Mutating a nanobody against a bacterial acylphosphatase

The target is a bacterial acylphosphatase: MKKRVHVFYSGRVQGVGFRMMAEETAHTLGVVGWVKNLRDRRVELVAEGEDGTLREFLDALHAGAMKNFIQQVEVSWSNASDTFNEFEIRYS

The starting nanobody, numbered sequentially along its chain: EVQLVESGGGLVQAGGSLRLSCVASGITISTSLMAWYRQPPGNERDWVATIGLRGTEYADSVKGRFTVSRDNAKNTLYLQMNSLEPEDTATYYCWDITNDIWGQGTLVTVSS

This is the structural model for those sequences.
């Protein structure tokens, strides 16, 4: 069953390659959605895929090389919109 | 043994150019997410650039002056630095983010 996860990352998460790590991980796992920097210095991420794949995706991001840059994670789950074809970095 | 070895640092005058190399051994970096960081004297490490399979990103302070690239046949990451300024003085490190491995660093000194 396809799900959506909406995530906000706080900490030293901008200007460290975090968005590119998320994009590479999503591409590897077949997850679609987007990631962007917010003006308040957080990173916002939306991902869609099978429930188990999304959990694997989040685990990889949170346990990876940048785990010590992440201070706080806010996660919300919902049903997939099925509107995404790829995972992309957004700039606005 | 797995390691990243930076080279190509040195003393250069402002306005000059320098090309840094990061040679990987014991691992293949062709599909890794790779980054350059620098540590100015007495400061923390600052991000410079990241290169992945889908593209590159640069810190605002180096855009248009620095170019990151890699040569997969040589298992080597490069940083081409042009229009160097005294504030670019730092020890430059490569980081294999995918495998979480840092190099030892190479010192760049830019004189006025």
């Amino acid at each position: 069953m396809k799900k959506r996860v909406h995530v906000f990352y706080s900490g030293r998460v901008q200007g460290v390659g975090f968005r590119m790590m998320a994009e590479e991980t999503a591409h590897t796992l077949g997850v679609v959605g987007w990631v962007k920097n917010l003006r308040d210095r957080r990173v916002e991420l939306v991902a869609e895929g099978e429930d188990g794949t999304l959990r694997e995706f989040l685990d990889a991001l949170h346990a990876g090389a940048m785990k010590n840059f992440i201070q706080q994670v806010e996660v919300s789950w919902s049903n997939a919109s099925d509107t995404f074809n790829e995972f992309e970095i957004r700039y606005s | 043994e797995v390691q990243l070895v930076e080279s190509g640092g040195g003393l250069v005058q402002a306005g000059g150019s320098l090309r840094l190399s990061c040679v990987a051994s014991g691992i293949t970096i062709s599909t890794s997410l790779m980054a350059w960081y620098r540590q100015p004297p007495g400061n923390e490490r600052d991000w410079v650039a990241t290169i992945g399979l889908r593209g590159t990103e640069y810190a605002d302070s180096v855009k248009g002056r620095f170019t990151v690239s890699r040569d997969n046949a040589k298992n080597t990451l490069y940083l081409q630095m042009n229009s160097l300024e005294p504030e670019d003085t730092a020890t430059y490190y490569c980081w294999d983010i995918t495998n979480d491995i840092w190099g030892q660093g190479t010192l760049v000194t830019v004189s006025s």

All structures and binding changes here are computational predictions, not experimental observations.

Would a mutant with Ile51 to Leu and Arg54 to Asn, both in the nanobody's CDR2, bind less well than the starting design? Prediction: yes, less well. Ile51 only grazes target Met20, but Arg54 forms a salt bridge with target Glu23, which neutral Asn cannot do. That may matter, though the mutant cannot be placed reliably. The starting design remains the template, the best design so far.

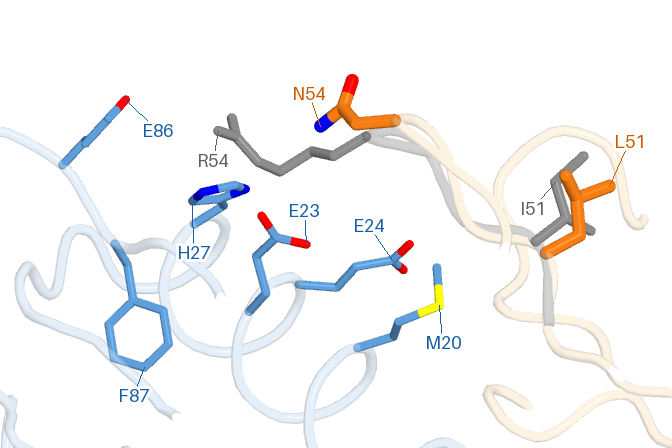
Ile51 to Leu and Arg54 to Asn near target Met20 and Glu23, with old side chains gray, new ones orange and target residues blue. These views use one predicted model apiece and draw its polar contacts as dashes; some don't hold up in repeat predictions, and the text doesn't count them.

If Leu33 to Pro in CDR1 and Gly55 to Arg in CDR2 were the only differences from the template, would binding stay the same? Prediction: no, it would increase. The pose shifts, and Pro33 rests against target Glu24, whereas Leu lay against Met20 and Met21. Gly55 hardly reached the target; Arg55 lies along its Met20 and takes over the Glu23 salt bridge from binder Arg54. Either mutation could be responsible, and both enter the template.

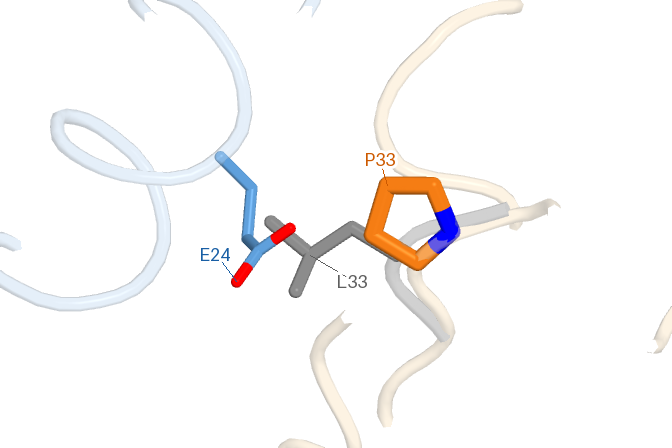
Leu33 to Pro beside target Glu24, with the old binder overlaid on the new pose.

Would ordering Pro33 to Phe with Gly52 to Thr give a better binder? Prediction: no, a far worse one. Pro33 sits against target Glu24, and Gly52, in CDR2, skims target Met20 and Glu24. No dependable pose emerges, but both replacements are larger, so crowding is plausible.

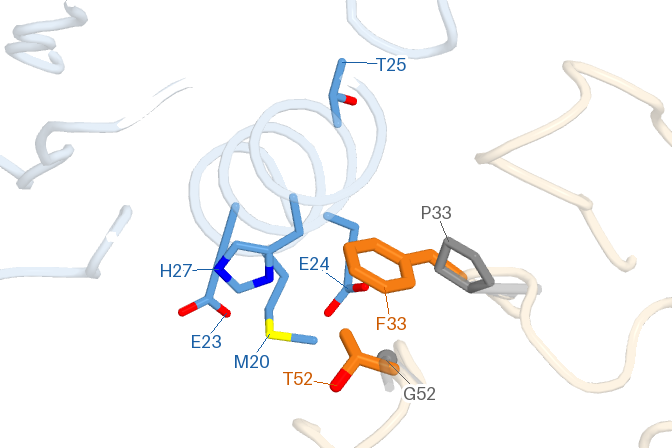
Pro33 to Phe and Gly52 to Thr, overlaid on the template's pose near target Met20 and Glu24.

Gain, loss or no change from Gly52 to Arg alone? Prediction: a large loss, with no trustworthy pose. Although target Glu24 offers an opposite charge, there may be no room for a long side chain, or the loop may need glycine's flexibility.

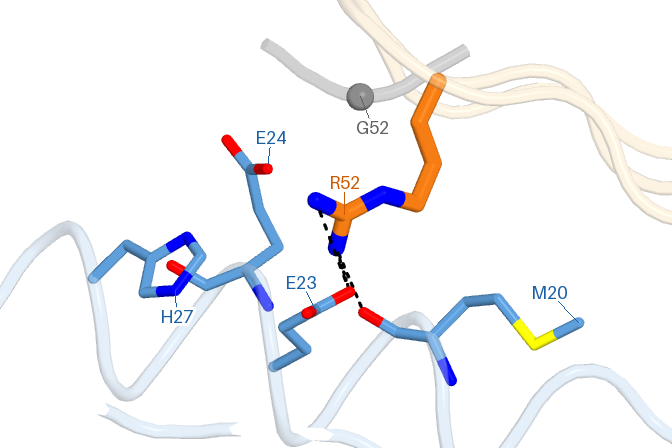
Gly52 to Arg near target Met20, Glu23 and Glu24.

Do Gly52 to Ser and Leu53 to Ser make a better or a worse binder? Prediction: a worse one. Ser52 brushes target Met20 and Glu24 much as Gly did. Ser53 hydrogen-bonds to that Glu24, but the backbone bond made by Leu53 is gone, and binder Trp95 leaves target Gly64. Even a small residue at 52 may be unwelcome, though Ser53 could be the cause.

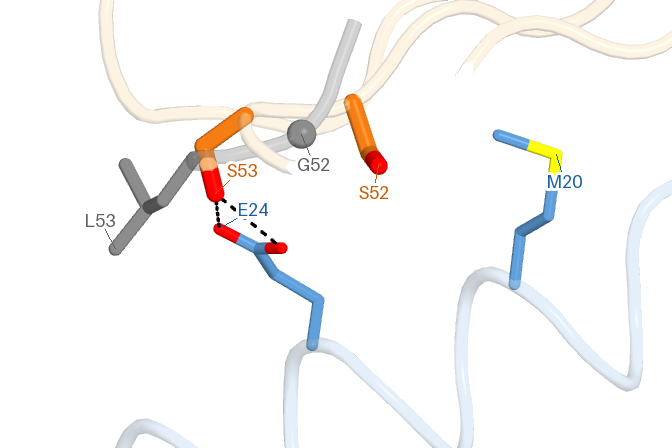
Gly52 to Ser and Leu53 to Ser beside target Met20 and Glu24.

What is the verdict on Leu53 to Arg with Arg55 to Phe? Prediction: unfavourable, with much weaker binding. In the template, the Leu53 backbone bonds to target Glu24 and Arg55 pairs with target Glu23. Phe cannot supply that polar contact, but the mutant's placement is too uncertain to show which mutation hurts.

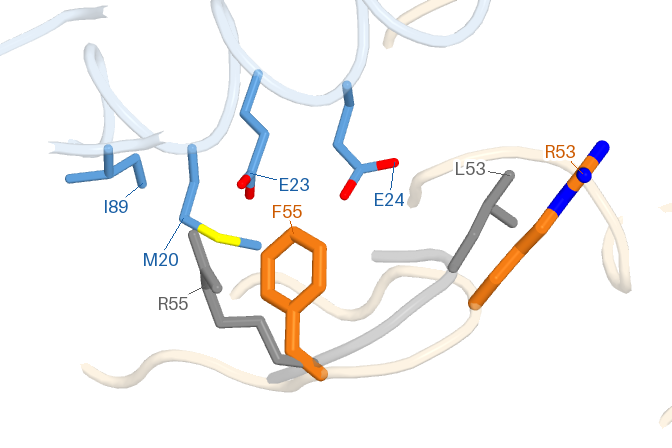
Leu53 to Arg and Arg55 to Phe, overlaid on the template's pose near target Met20, Glu23 and Glu24.

Would a mutant with Thr98 to Glu and Asp100 to Trp, in CDR3, bind less well than the template? Prediction: no, about as well. Glu98 hydrogen-bonds to target Thr28, which Thr98 scarcely met. Trp100 leans on target Asp59 and Ala60, whereas Asp only grazed Ala63 and Gly64. The added contacts bring no clear benefit, and the template stays.

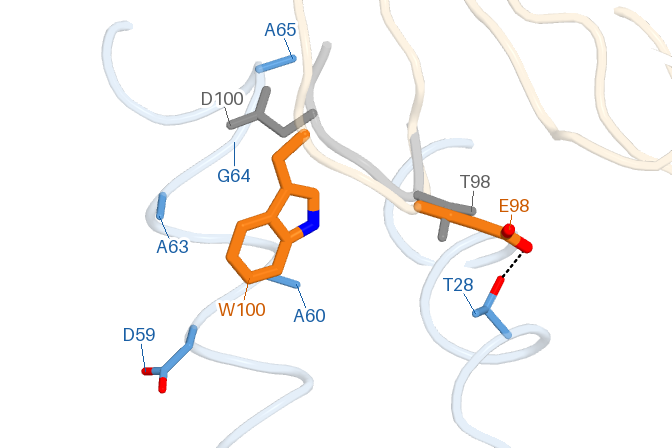
Thr98 to Glu and Asp100 to Trp near target Thr28, Asp59 and Ala60.

If Asp100 to Arg were the only difference, would binding stay the same? Prediction: no, it would increase greatly. Arg100 reaches target Ala60. Elsewhere, binder Arg54 regains its salt bridge with target Glu23, while binder Tyr37 and Ile97 meet target Met66 and Glu24, respectively. Arg100 forms no salt bridge itself, but the charge reversal may suit this acidic face. This mutant becomes the template.

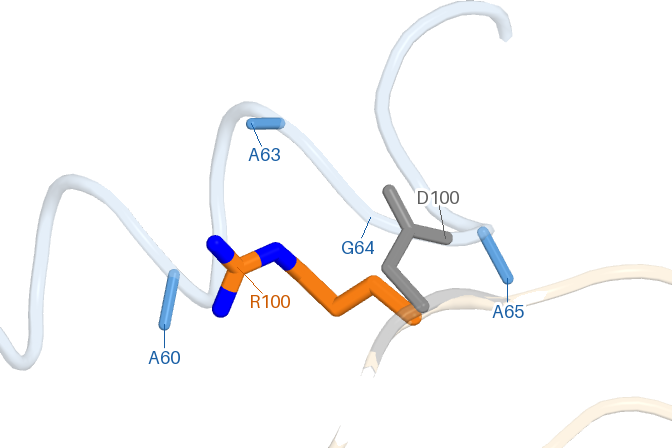
Asp100 to Arg near target Ala60, Ala63 and Gly64.

Would ordering Arg54 to Thr with Arg55 to Leu give a better binder? Prediction: no, a far worse one. Both arginines paired with target Glu23. Thr54 makes no lasting contact, Leu55 only skims target Met20, and hydrogen bonds to target Val16 and Glu24 also disappear. Glu23 seems to need a polar partner on this loop.

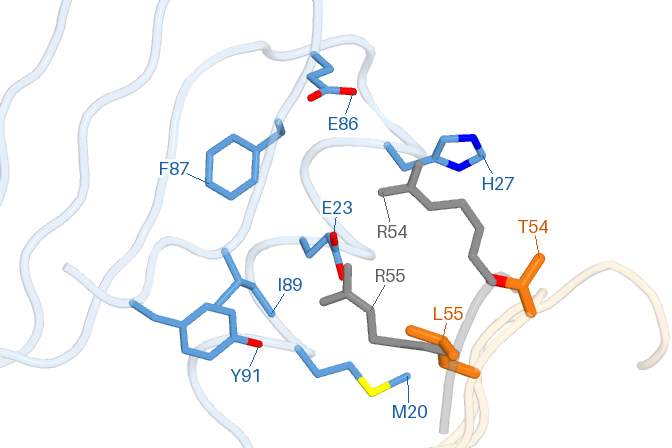
Arg54 to Thr and Arg55 to Leu near target Met20, Glu23 and Glu86.

Gain, loss or no change from Pro33 to Asp? Prediction: a large loss. Asp touches target Glu24 as Pro did, but brings negative charges together. Repulsion probably explains why binder Leu53 and Ile97 also lose their hold on that glutamate.

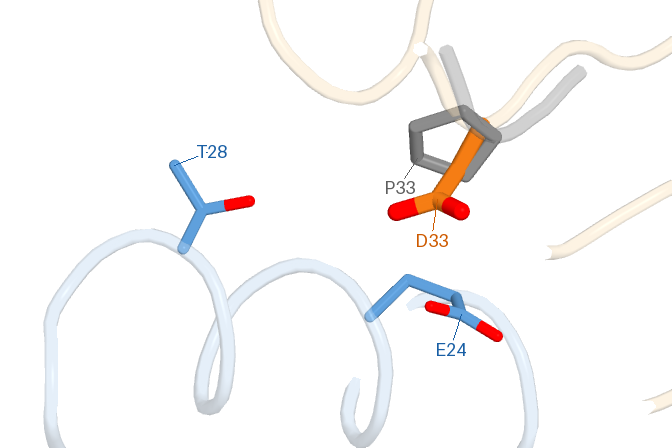
Pro33 to Asp near target Glu24 and Thr28.

Does Thr50 to Arg, in CDR2, make a better or a worse binder? Prediction: a much worse one. Thr50 nestles against target Met20, and the mutant finds no reliable pose. A long, charged side chain probably fits poorly against this nonpolar surface.

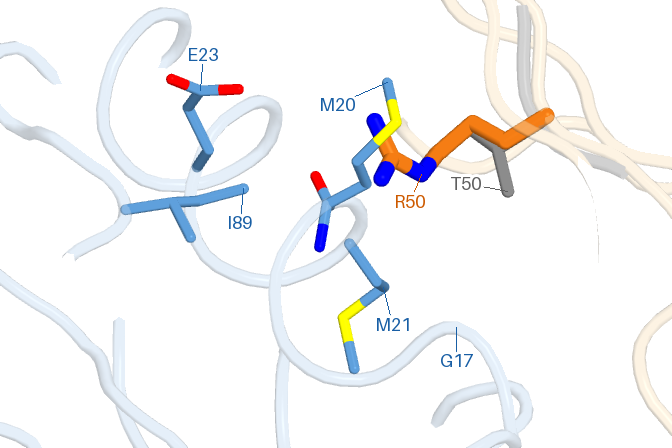
Thr50 to Arg, overlaid on the template's pose near target Gly17, Met20 and Met21.

What is the verdict on Ile97 to Arg, in CDR3? Prediction: unfavourable, with far weaker binding. Ile rested against target Glu24. Arg instead contacts target Met21 and hydrogen-bonds to Thr25, while binder Arg55 slips off target Met20. The new bond may not repay the cost of putting a charge beside methionine.

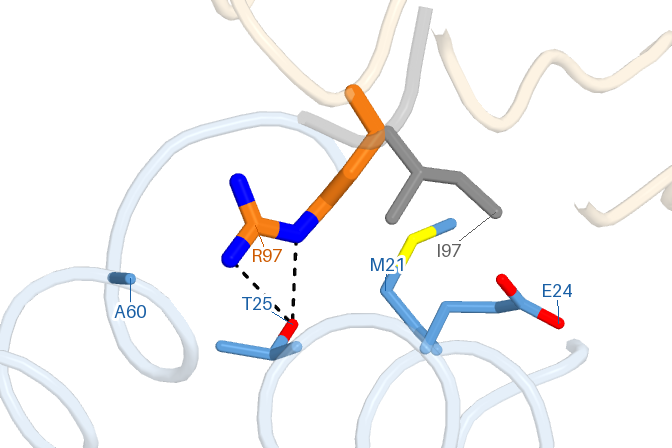
Ile97 to Arg near target Met21, Glu24 and Thr25.

Would the Arg55 to His mutant bind less well than the template? Prediction: no, about as well. His keeps the contact with target Met20 and replaces the Glu23 salt bridge with a hydrogen bond. A full positive charge therefore seems optional here, at least with binder Arg54 next door. The template keeps Arg55.

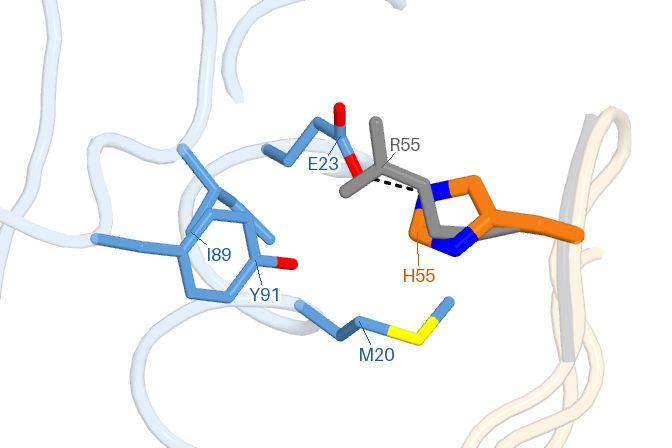
Arg55 to His beside target Met20 and Glu23.

If Leu53 to Ser and Ile97 to Leu were the only differences, would binding stay the same? Prediction: no, it would decrease. Ser53 keeps the backbone bond to target Glu24 and adds a side-chain bond, while Leu97 touches target Met21 as well as Glu24. These contacts do not explain the decline, although both mutants containing Ser53 have fared worse.

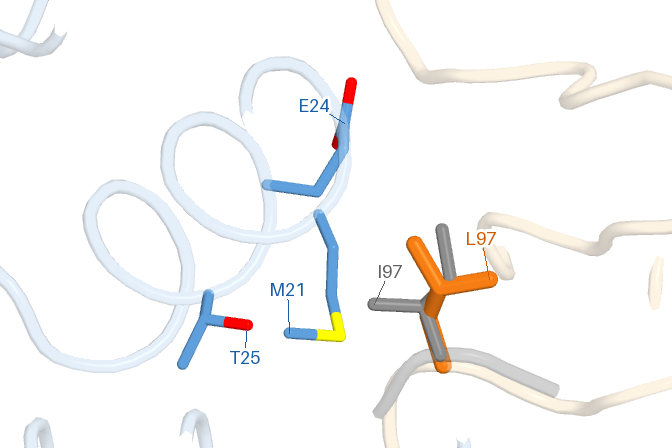
Ile97 to Leu near target Met21, Glu24 and Thr25.

Would ordering Leu53 to Arg with Glu57 to Asp, in CDR2, give a better binder? Prediction: yes, a better one. Arg53 keeps the backbone bond to target Glu24, lies along Glu24 and His27, and hydrogen-bonds to the histidine. The shorter Asp57 largely withdraws from target Met20, and binder Tyr37 gains target Met21 and Phe69. The mutations share the credit, and both enter the template. This hints that Phe55 was the problem in the earlier Arg53 mutant.

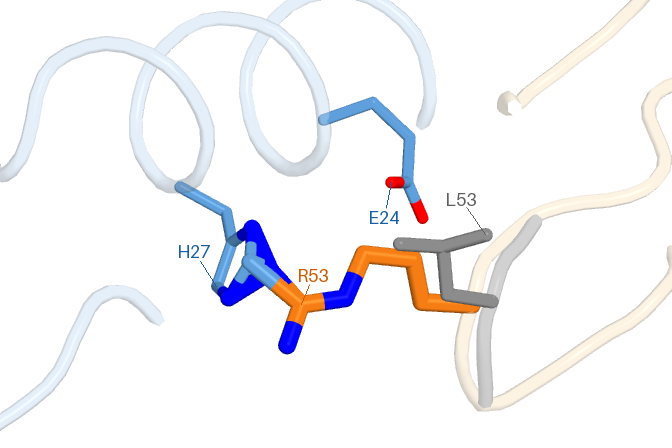
Leu53 to Arg beside target Glu24 and His27.

Gain, loss or no change from Thr50 to Glu? Prediction: a large loss. Thr contacts target Met20, while the Glu mutant cannot be placed with confidence. Since either charge fares badly here, the site probably needs something small and neutral.

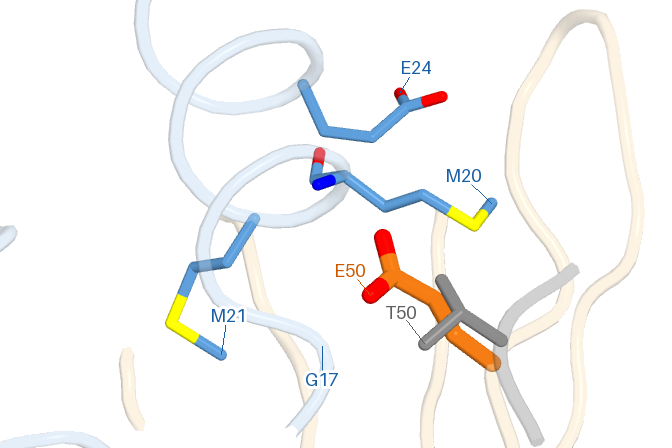
Thr50 to Glu near target Gly17, Met20 and Met21.

Does Asp57 to Trp make a better or a worse binder? Prediction: a worse one. Trp covers target Met20, which Asp only brushed, and reaches Ile89. However, binder Tyr37, Trp47 and Arg53 lose close contact with target Met21, Gly15 and Glu24, respectively, suggesting that the bulky ring unsettles the wider interface.

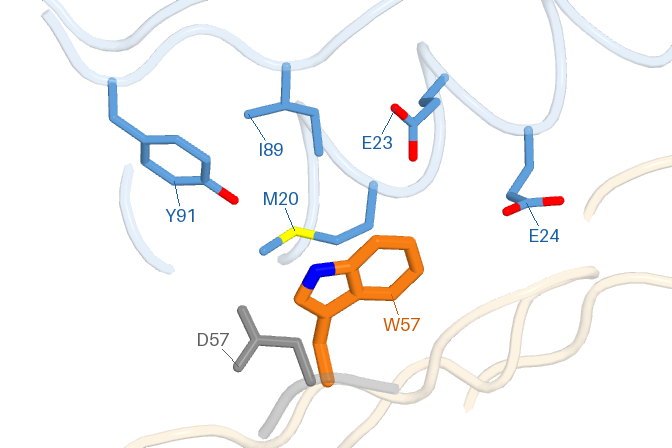
Asp57 to Trp near target Met20, Ile89 and Tyr91.

The best design overall carries Leu33 to Pro, Leu53 to Arg, Gly55 to Arg, Glu57 to Asp and Asp100 to Arg. It has a confidently modelled interface and is predicted to bind far better than the starting nanobody: EVQLVESGGGLVQAGGSLRLSCVASGITISTSPMAWYRQPPGNERDWVATIGRRRTDYADSVKGRFTVSRDNAKNTLYLQMNSLEPEDTATYYCWDITNRIWGQGTLVTVSS

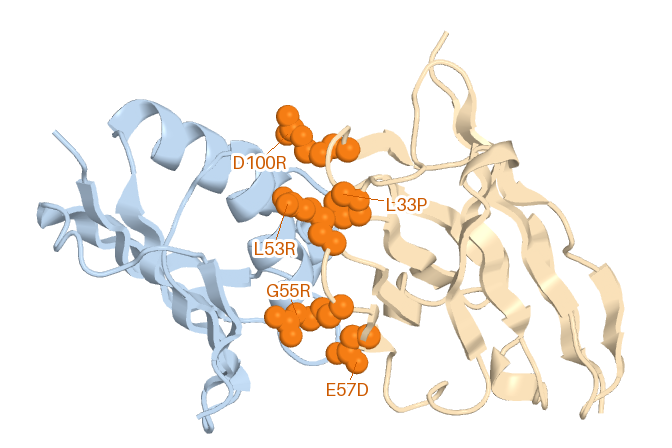
The final complex, with the target pale blue, the binder pale orange and side chains that differ from the start as orange spheres.

Against this target, the predictions favour a nonpolar core flanked by basic side chains. Binder Tyr37, Trp47, Thr50, Trp95, Ile97 and Trp102 cover target Gly15 to Gly17, Met20, Met21, Gly64 to Met66 and Phe69, while binder Glu44, Arg45 and Asp46 hold target Arg12. Of these binder positions, only 50 and 97 were varied, and both fare best as they began.

Around that core, the predictions favour Arg53 against target Glu24 and His27, Arg54 near the target's glutamates (Glu86 in the final model), Arg or His at 55 for target Glu23, and Arg100 by target Ala60. They also favour compact residues at binder positions 33, 52 and 57: Pro, Gly and Asp. They disfavour an acid at 33, charge at 50 or 97, bulk at 52 or 57, and removing the polar partners of target Glu23.